# Side-chain swaps in a minibinder against a TetR-family regulator

## The starting design

The target is a putative bacterial transcriptional regulator of the TetR family, and the binder is a 63-residue helical miniprotein.

Target sequence: MTEAKLDPRVIRTKEAIQSVFKKMVCELPYEKITVKAITDKAKINRNTFYLHYTCVDDVLAEIQAKHSSEYSAIVSDYDQLKDTDKLVRSFFEYMEAQDDFFKRVTCDSRFDYIRERMQNRVTKQAAESHPMKGLDQSVRNILLTFNNCIVLLYRQWVADGRKIPMEEMIELATTLLEKGMKGFTNN

Starting binder: RIERLARKTAEASRENPEALRIHLAQAMGDADSDEEMEAFVDALPELMDGEVVRRMYRRLRAQ

Structure prediction before any mutation:
């Protein structure tokens, strides 16, 4: 059975919560972003928030899961072993098209525990379905960890102030990563 | 609800010590009473060092 369409009222409520949350993440230290603060600004009661989420982290995790799904669809046809150049470019282009909120939470290591949990599950499911069949599980784990290097290279580029033009950075990152992956793709 | 929040906090804090401080501060801001906050702190899983949790909580309260 395909996943049923969500109730429009649930969608509107989640969108209101997420809109307020995104603004707060850009304006406040994360520890100041409480359920009370979100619900006050969104003009909903706390019970309404708890119908959808257990905690503030769950709001972020839901937003990140949506981005992960969008990105996975963009790169769904790429080979994780052979298409390093396309994977690097797709990630940089995807991230630069996103709002300041998503760039901030992706580049701030304080949020890694949320993102890593979701990415590991999605990446494991993809590996089990198709792209890495025929490789030993330990090798697959290492290669799946490789995707985190693209994120780290993007973070460093942003941290340096994007001083290297994006096209040059994509070429540098591709060269660095592709030479390592070449040992696994010529068989 | 409190048990689920404590489990999620413990999972996050196991891999990121700063997350414990953040989540304790958020829980303090959301608690309706000191009793509710104490229940949350007590519900954190055994895998967390309880002395570290209690010390961090006392420090946040002193602020």
């Amino acid at each position: 059975m395909t996943e049923a369409k969500l109730d429009p009222r649930v969608i509107r409520t989640k969108e209101a919560i997420q809109s307020v949350f995104k603004k707060m993440v850009c304006e406040l230290p994360y520890e100041k972003i409480t359920v009370k603060a979100i619900t006050d600004k969104a003009k909903i009661n706390r019970n309404t928030f708890y119908l959808h989420y257990t905690c503030v982290d769950d709001v972020l995790a839901e937003i990140q899961a949506k981005h992960s799904s969008e990105y996975s669809a963009i790169v769904s046809d790429y080979d994780q072993l052979k298409d390093t150049d396309k994977l690097v470019r797709s990630f940089f282009e995807y991230m630069e098209a996103q709002d300041d909120f998503f760039k901030r939470v992706t580049c701030d290591s304080r949020f890694d525990y949320i993102r890593e949990r979701m990415q590991n599950r999605v990446t494991k499911q993809a590996a089990e379905s198709h792209p890495m069949k025929g490789l030993d599980q330990s090798v697959r784990n290492i290669l799946l960890t490789f995707n985190n290097c693209i994120v780290l290279l993007y973070r460093q580029w942003v941290a340096d102030g994007r001083k290297i033009p994006m096209e040059e950075m994509i070429e540098l990152a591709t060269t660095l990563l592709e030479k390592g992956m070449k040992g696994f793709t010529n068989n | 609800r409190i048990e689920r929040l404590a489990r999620k906090t413990a999972e996050a804090s196991r891999e990121n010590p700063e997350a414990l401080r953040i989540h304790l501060a958020q829980a303090m801001g959301d608690a309706d009473s000191d009793e509710e906050m104490e229940a949350f702190v007590d519900a954190l899983p055994e895998l967390m060092d309880g002395e570290v949790v209690r010390r961090m909580y006392r420090r946040l309260r002193a602020q």

The binder's N-terminus and helix 1 lie along target Y50, T54, D58 and Y113. Helix 2 runs past target Y113, D57 and the stretch from Y30 to K36, and the following loop meets target K36 and R46.

All structures and binding outcomes here are computed, and none has been measured. Each design is built on the best one so far, called the parent, and compared with it.

## R4W

Binder R4, in helix 1, hydrogen-bonds to target T54. Against the target, R4W makes for a worse predicted binder. Tryptophan packs on T54 without the hydrogen bond, and binder K8 stops packing on target D58, so the bulky ring may disturb this polar patch. The swap is dropped.

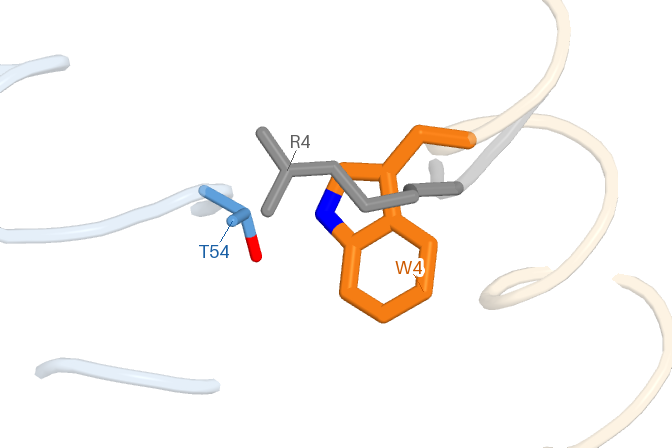
R4W beside target T54, with the old side chain in gray, the new one in orange and the target in blue. The close-ups each come from a single predicted structure, whose polar contacts are dashed; some don't hold up in repeat predictions, and the text doesn't count them.

## R4E/A25I

R4 again gives up its place by target T54, while binder A25, in helix 2, packs on target E31. When R4E/A25I is applied, contact with the target should strengthen. E4 packs on T54, I25 keeps the E31 contact, and binder K8 gains a hydrogen bond to T54. Glutamate may help position K8, or isoleucine may cover E31 better, but neither swap is tested alone. This becomes the parent.

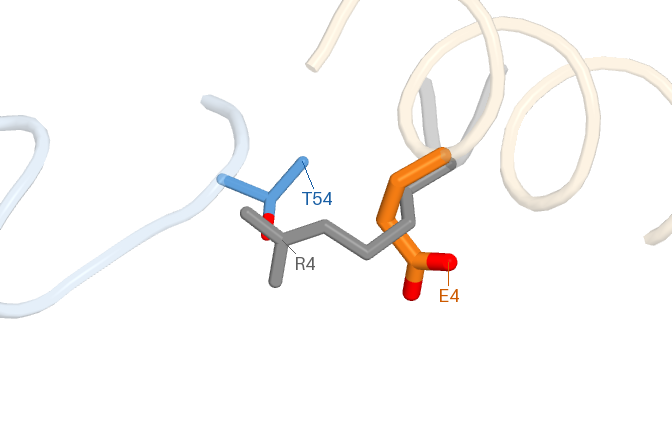
R4E beside target T54.

## D30V

Binder D30, at the end of helix 2, packs on target T34 and V35 and hydrogen-bonds to the backbone of V35 and K36. Its own backbone bonds to target R46. With D30V, predicted binding comes out far weaker than for the parent, and no reliable pose emerges. Aspartate probably caps the start of a target helix by accepting bonds from exposed backbone NH groups, which valine cannot do. D30 stays.

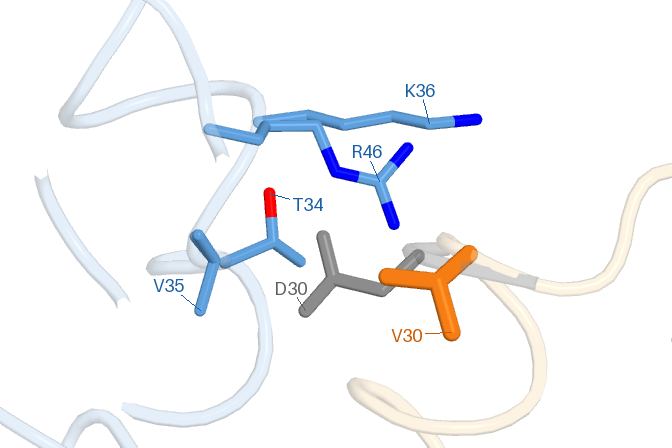
D30V laid onto the parent's pose, with target T34, V35, K36 and R46.

## M56E

Binder M56, in helix 4, has no lasting contact with the target. The complex bearing M56E is likely no different in strength from the parent's. Glutamate makes no steady contact either, which fits a position outside the interface. The parent is retained.

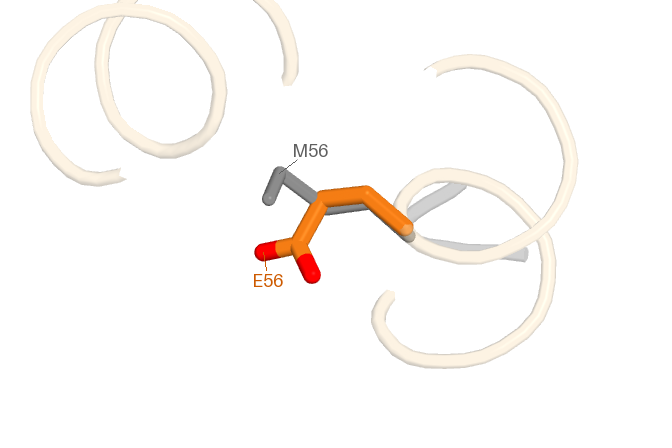
M56E, with no target residue close enough to draw.

## G29T/D32E

Binder G29, in helix 2, grazes target T34 and K36, and loop residue D32 forms salt bridges with target K36 and R46. G29T/D32E makes for a much worse predicted binder, with no dependable placement. Threonine may crowd a close approach, or the longer acid may misplace its charge. Both swaps are discarded.

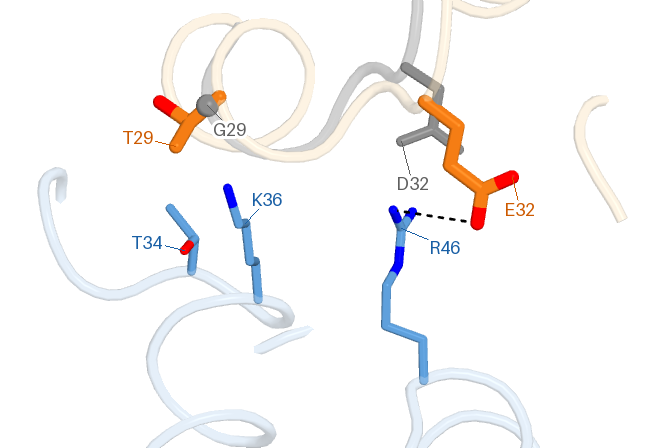
G29T/D32E near target T34, K36 and R46.

## Q26G

Binder Q26, in helix 2, hydrogen-bonds to the backbone of target Y30 and I33 and packs on target E31. When Q26G is applied, contact should weaken sharply. The binder no longer docks convincingly. Glycine removes the amide that reaches the target backbone and may also destabilize the helix. Q26 stays.

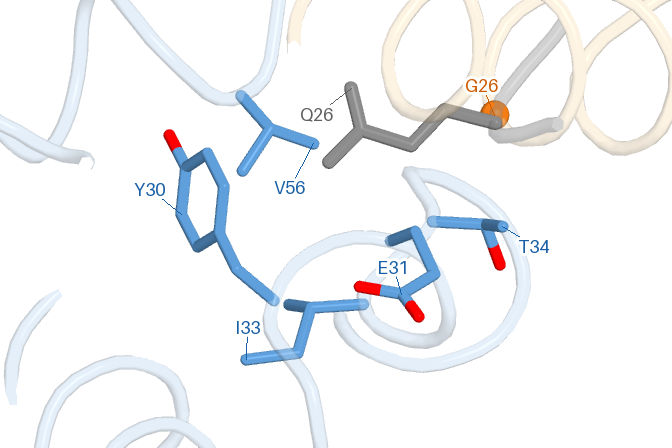
Q26G laid onto the parent's pose, with target Y30, E31, I33, T34 and V56.

## I22V/D30A

Binder I22, in helix 2, packs on target Y30 and E31, and D30 holds the backbone of target V35 and K36. With I22V/D30A, computed binding is far weaker than the parent's, and the pose is uncertain. Given D30V, losing the carboxylate could be explanation enough, so the cost of shortening I22 is unknown. The pair is dropped.

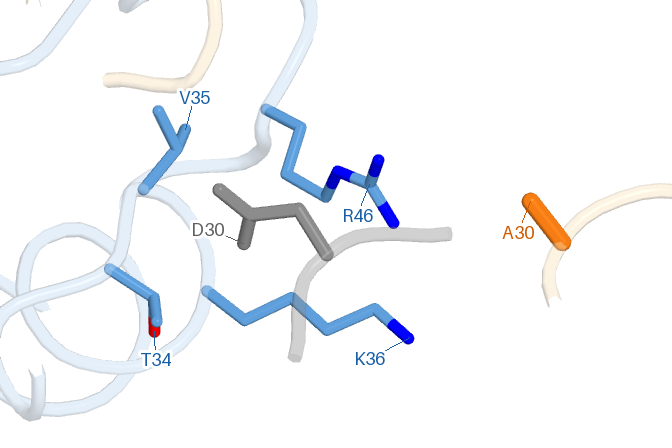
D30A laid onto the parent's pose, with target T34, V35, K36 and R46.

## H23F

Binder H23, in helix 2, packs on and hydrogen-bonds to target D57 and Y113. The complex bearing H23F is likely much looser than the parent's. Phenylalanine finds no steady partner. Binder L5 and N16 pick up packing on target C55 and Y113, respectively, but binder R1 and K8 lose their hydrogen bonds to target Y50 and T54. The site appears to need histidine's polar nitrogens, so H23 stays.

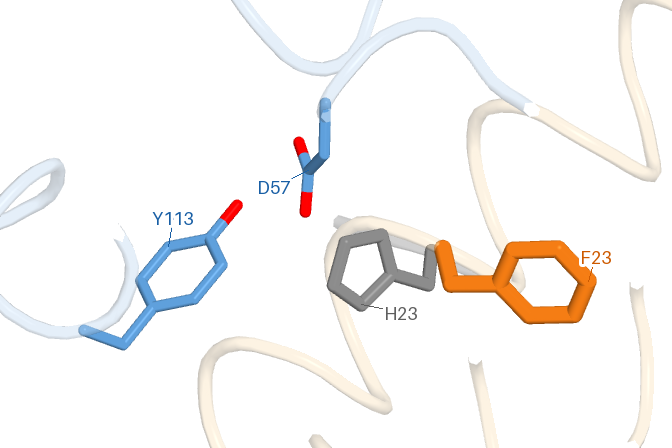
H23F near target D57 and Y113.

## R21I/A31G

Binder R21, in helix 2, forms a salt bridge with target E31, while binder A31, in the loop, only brushes target K36. R21I/A31G makes for a far worse predicted binder that settles into no clear pose. The lost charge pair is a plausible cause, though glycine could also loosen the loop. Neither swap is kept.

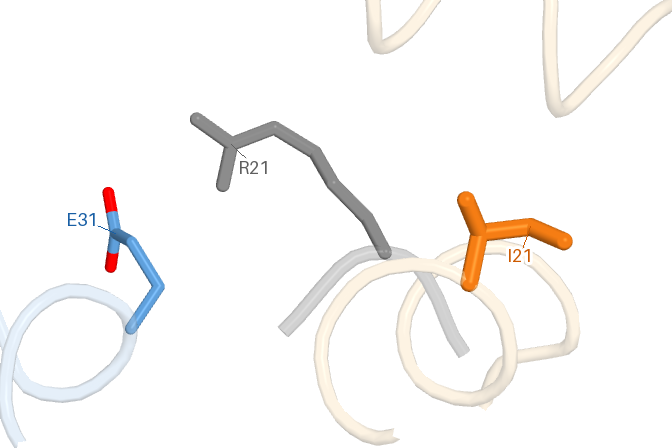
R21I laid onto the parent's pose, with target E31.

## K8R/Q26R

Binder K8, in helix 1, packs on and hydrogen-bonds to target T54 and pairs with target D58. Q26 bonds to the backbone of target Y30 and I33. When K8R/Q26R is applied, contact should weaken.

R8 keeps the D58 salt bridge but leaves T54 and sits near the like-charged target R117. R26 preserves the backbone bonds, packs on target Y30, T34 and V56, and pairs with target D57. Meanwhile binder H23 loses its packing on D57 and its bond to target Y113, and R1 its bond to target Y50. Repulsion at position 8 or competition for D57 may outweigh the gains. The parent stands.

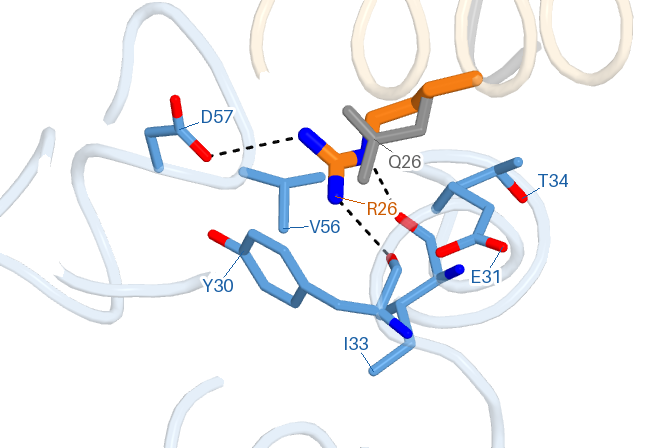
Q26R among target Y30, E31, I33, T34, V56 and D57.

## E15R/M56E

Neither binder E15, in helix 1, nor M56 steadily touches the target in the parent, although E15 lies near target E116 in the starting design. With E15R/M56E, predicted binding comes out stronger. R15 and binder N16 now pack on target Y113, and E56 remains without contacts. Binder R1 is no longer near the like-charged target R46, though R1 and H23 lose their bonds to target Y50 and Y113.

Since M56E alone is neutral, E15R probably supplies the gain, by laying a long side chain on the tyrosine and removing an acid near E116. Both swaps enter the parent.

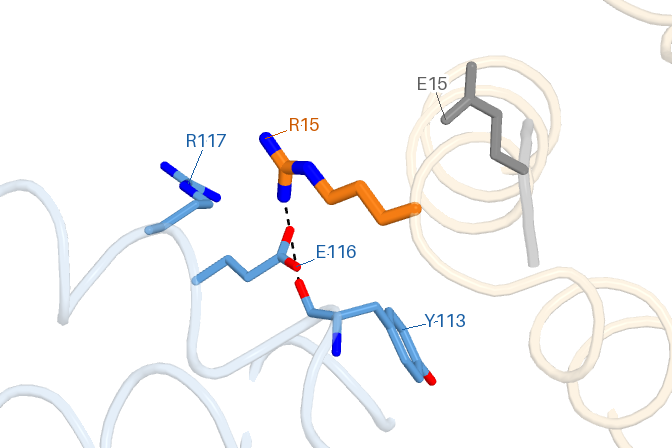
E15R with target Y113, E116 and R117, the old binder laid onto the new pose.

## A12P

Binder A12, in helix 1, packs on target Y113. The complex bearing A12P is likely looser than the parent's. Proline still touches Y113, so the contacts do not explain the loss, but it lacks a backbone NH and may strain the helix. A12 stays.

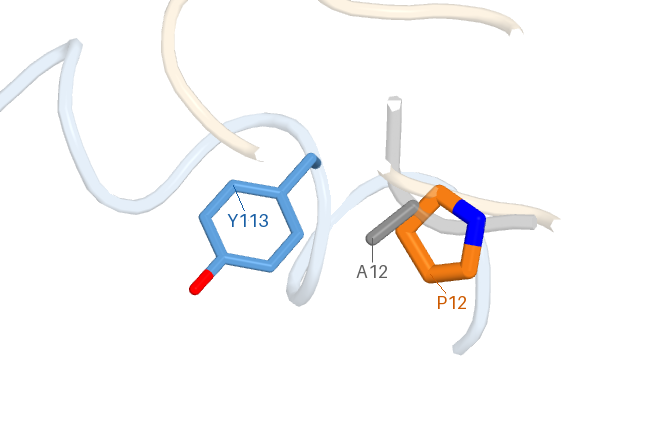
A12P beside target Y113.

## R15Y/Q26L

Binder R15 rests on target Y113, and Q26 bonds to the backbone of target Y30 and I33. R15Y/Q26L makes for a much worse predicted binder, without a trustworthy pose. Leucine's side chain cannot hydrogen-bond, echoing Q26G, but tyrosine may share the blame. The pair is dropped.

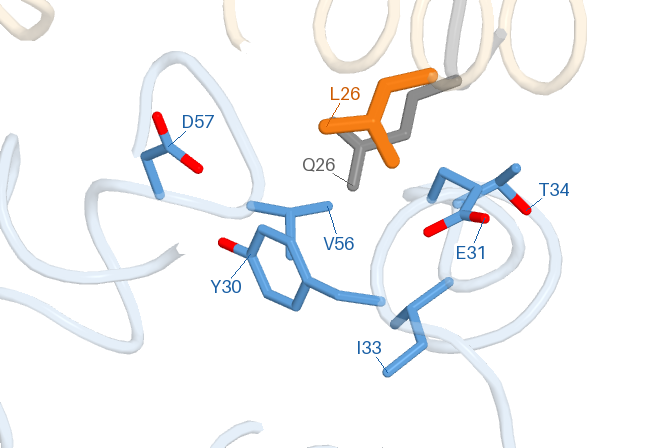
Q26L laid onto the parent's pose, with target Y30, E31, I33, T34, V56 and D57.

## Q26N/D32H

Binder Q26 reaches the target backbone at Y30 and I33, while D32 pairs with target K36 and R46. When Q26N/D32H is applied, contact should weaken greatly. The model cannot place the binder with confidence. Asparagine keeps the amide but may be too short, and histidine gives up the negative charge. Either could be responsible, and neither is kept.

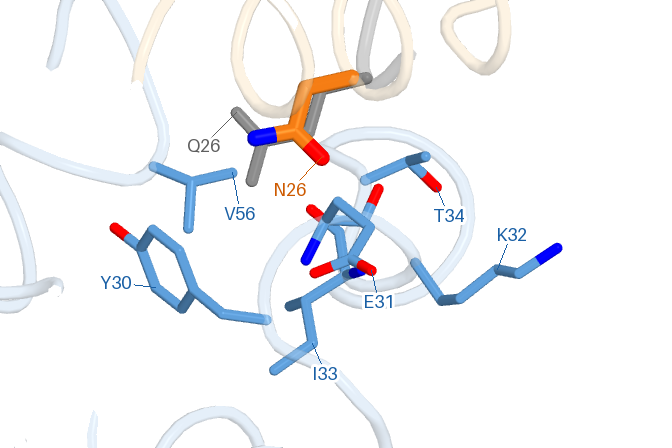
Q26N laid onto the parent's pose, with target Y30, E31, K32, I33, T34 and V56.

## R15L/R21M

Binder R15 packs on target Y113, and R21 pairs with target E31. With R15L/R21M, computed binding is far weaker than the parent's. Neither new side chain holds a contact, and new packing of binder E18 on target R110 does not compensate. Long, basic side chains seem to suit these sites, though their shares cannot be separated. Both arginines stay.

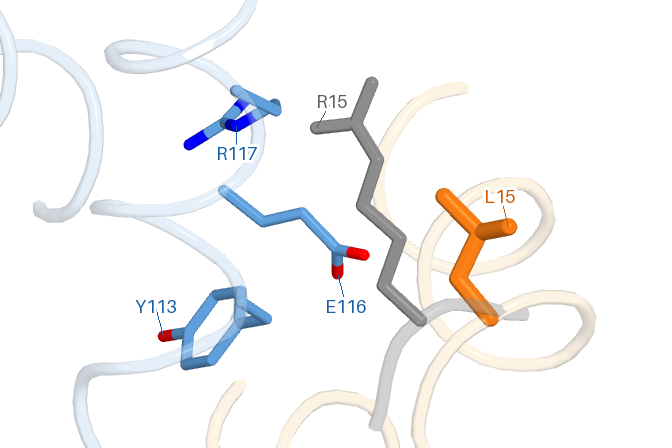
R15L near target Y113, E116 and R117.

## E4H

In the current parent, binder E4 both packs on and hydrogen-bonds to target T54. The complex bearing E4H is likely about as tight as the parent's. Histidine only skims T54, while binder R1 regains its bond to target Y50 and again approaches target R46. These changes may offset one another, and an acid at position 4 appears dispensable. The parent keeps E4.

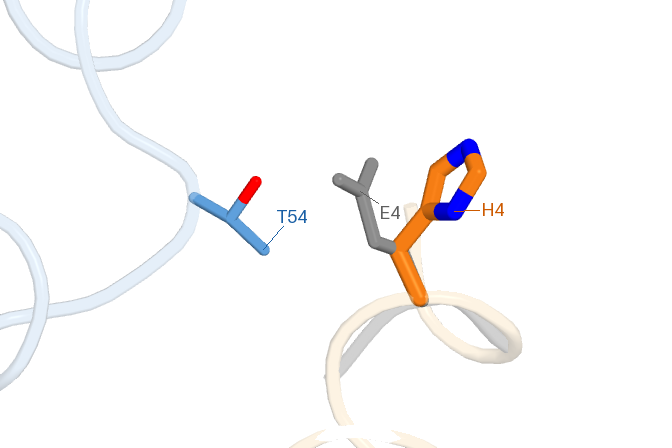
E4H beside target T54.

## P45T

Binder P45, in helix 3, makes no steady target contact. P45T makes for a better predicted binder. Threonine also stays off the interface, while binder R1 recovers its bond to target Y50 and D32 loses its salt bridge to target K36. The contacts offer no clear explanation, though removing proline may relax the helix. The swap is kept.

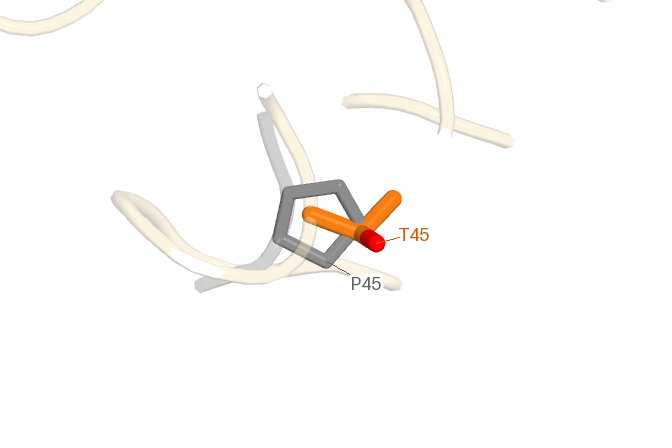
P45T, with no target residue close enough to draw.

## The best design

The best design carries R4E/E15R/A25I/P45T/M56E. It is predicted to bind far better than the start, with a confidently modelled interface.

Final binder: RIEELARKTAEASRRNPEALRIHLIQAMGDADSDEEMEAFVDALTELMDGEVVRREYRRLRAQ

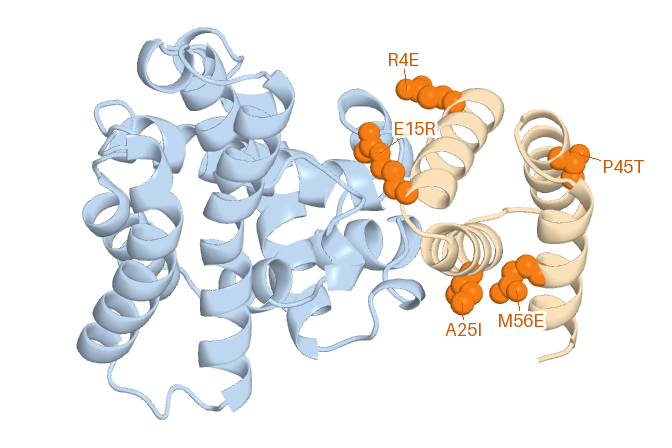
The final complex, with the target in pale blue, the binder in pale orange and the changed side chains as orange spheres.

## What this target wants

The predictions favor a polar core on binder helix 2. It consists of glutamine at 26, long enough to reach the backbone of target Y30 and I33, aspartate at 30 for the backbone of target V35 and K36, and histidine at 23 for target D57. Changing any one alone brings a large predicted loss.

Around this core, they favor arginine at 15 and alanine at 12 against target Y113. They also support keeping K8 by target T54 and D58, R21 by target E31, I22 on target Y30, G29 by target K36 and D32 by target R46, although these are changed only in pairs. Position 4 accepts glutamate or histidine, 25 accommodates isoleucine, and outside the interface threonine is preferred to proline at 45.

The predictions argue against replacing the hydrogen-bonding or charged anchors with hydrophobic side chains, shortening Q26, placing tryptophan at 4, and putting proline at 12.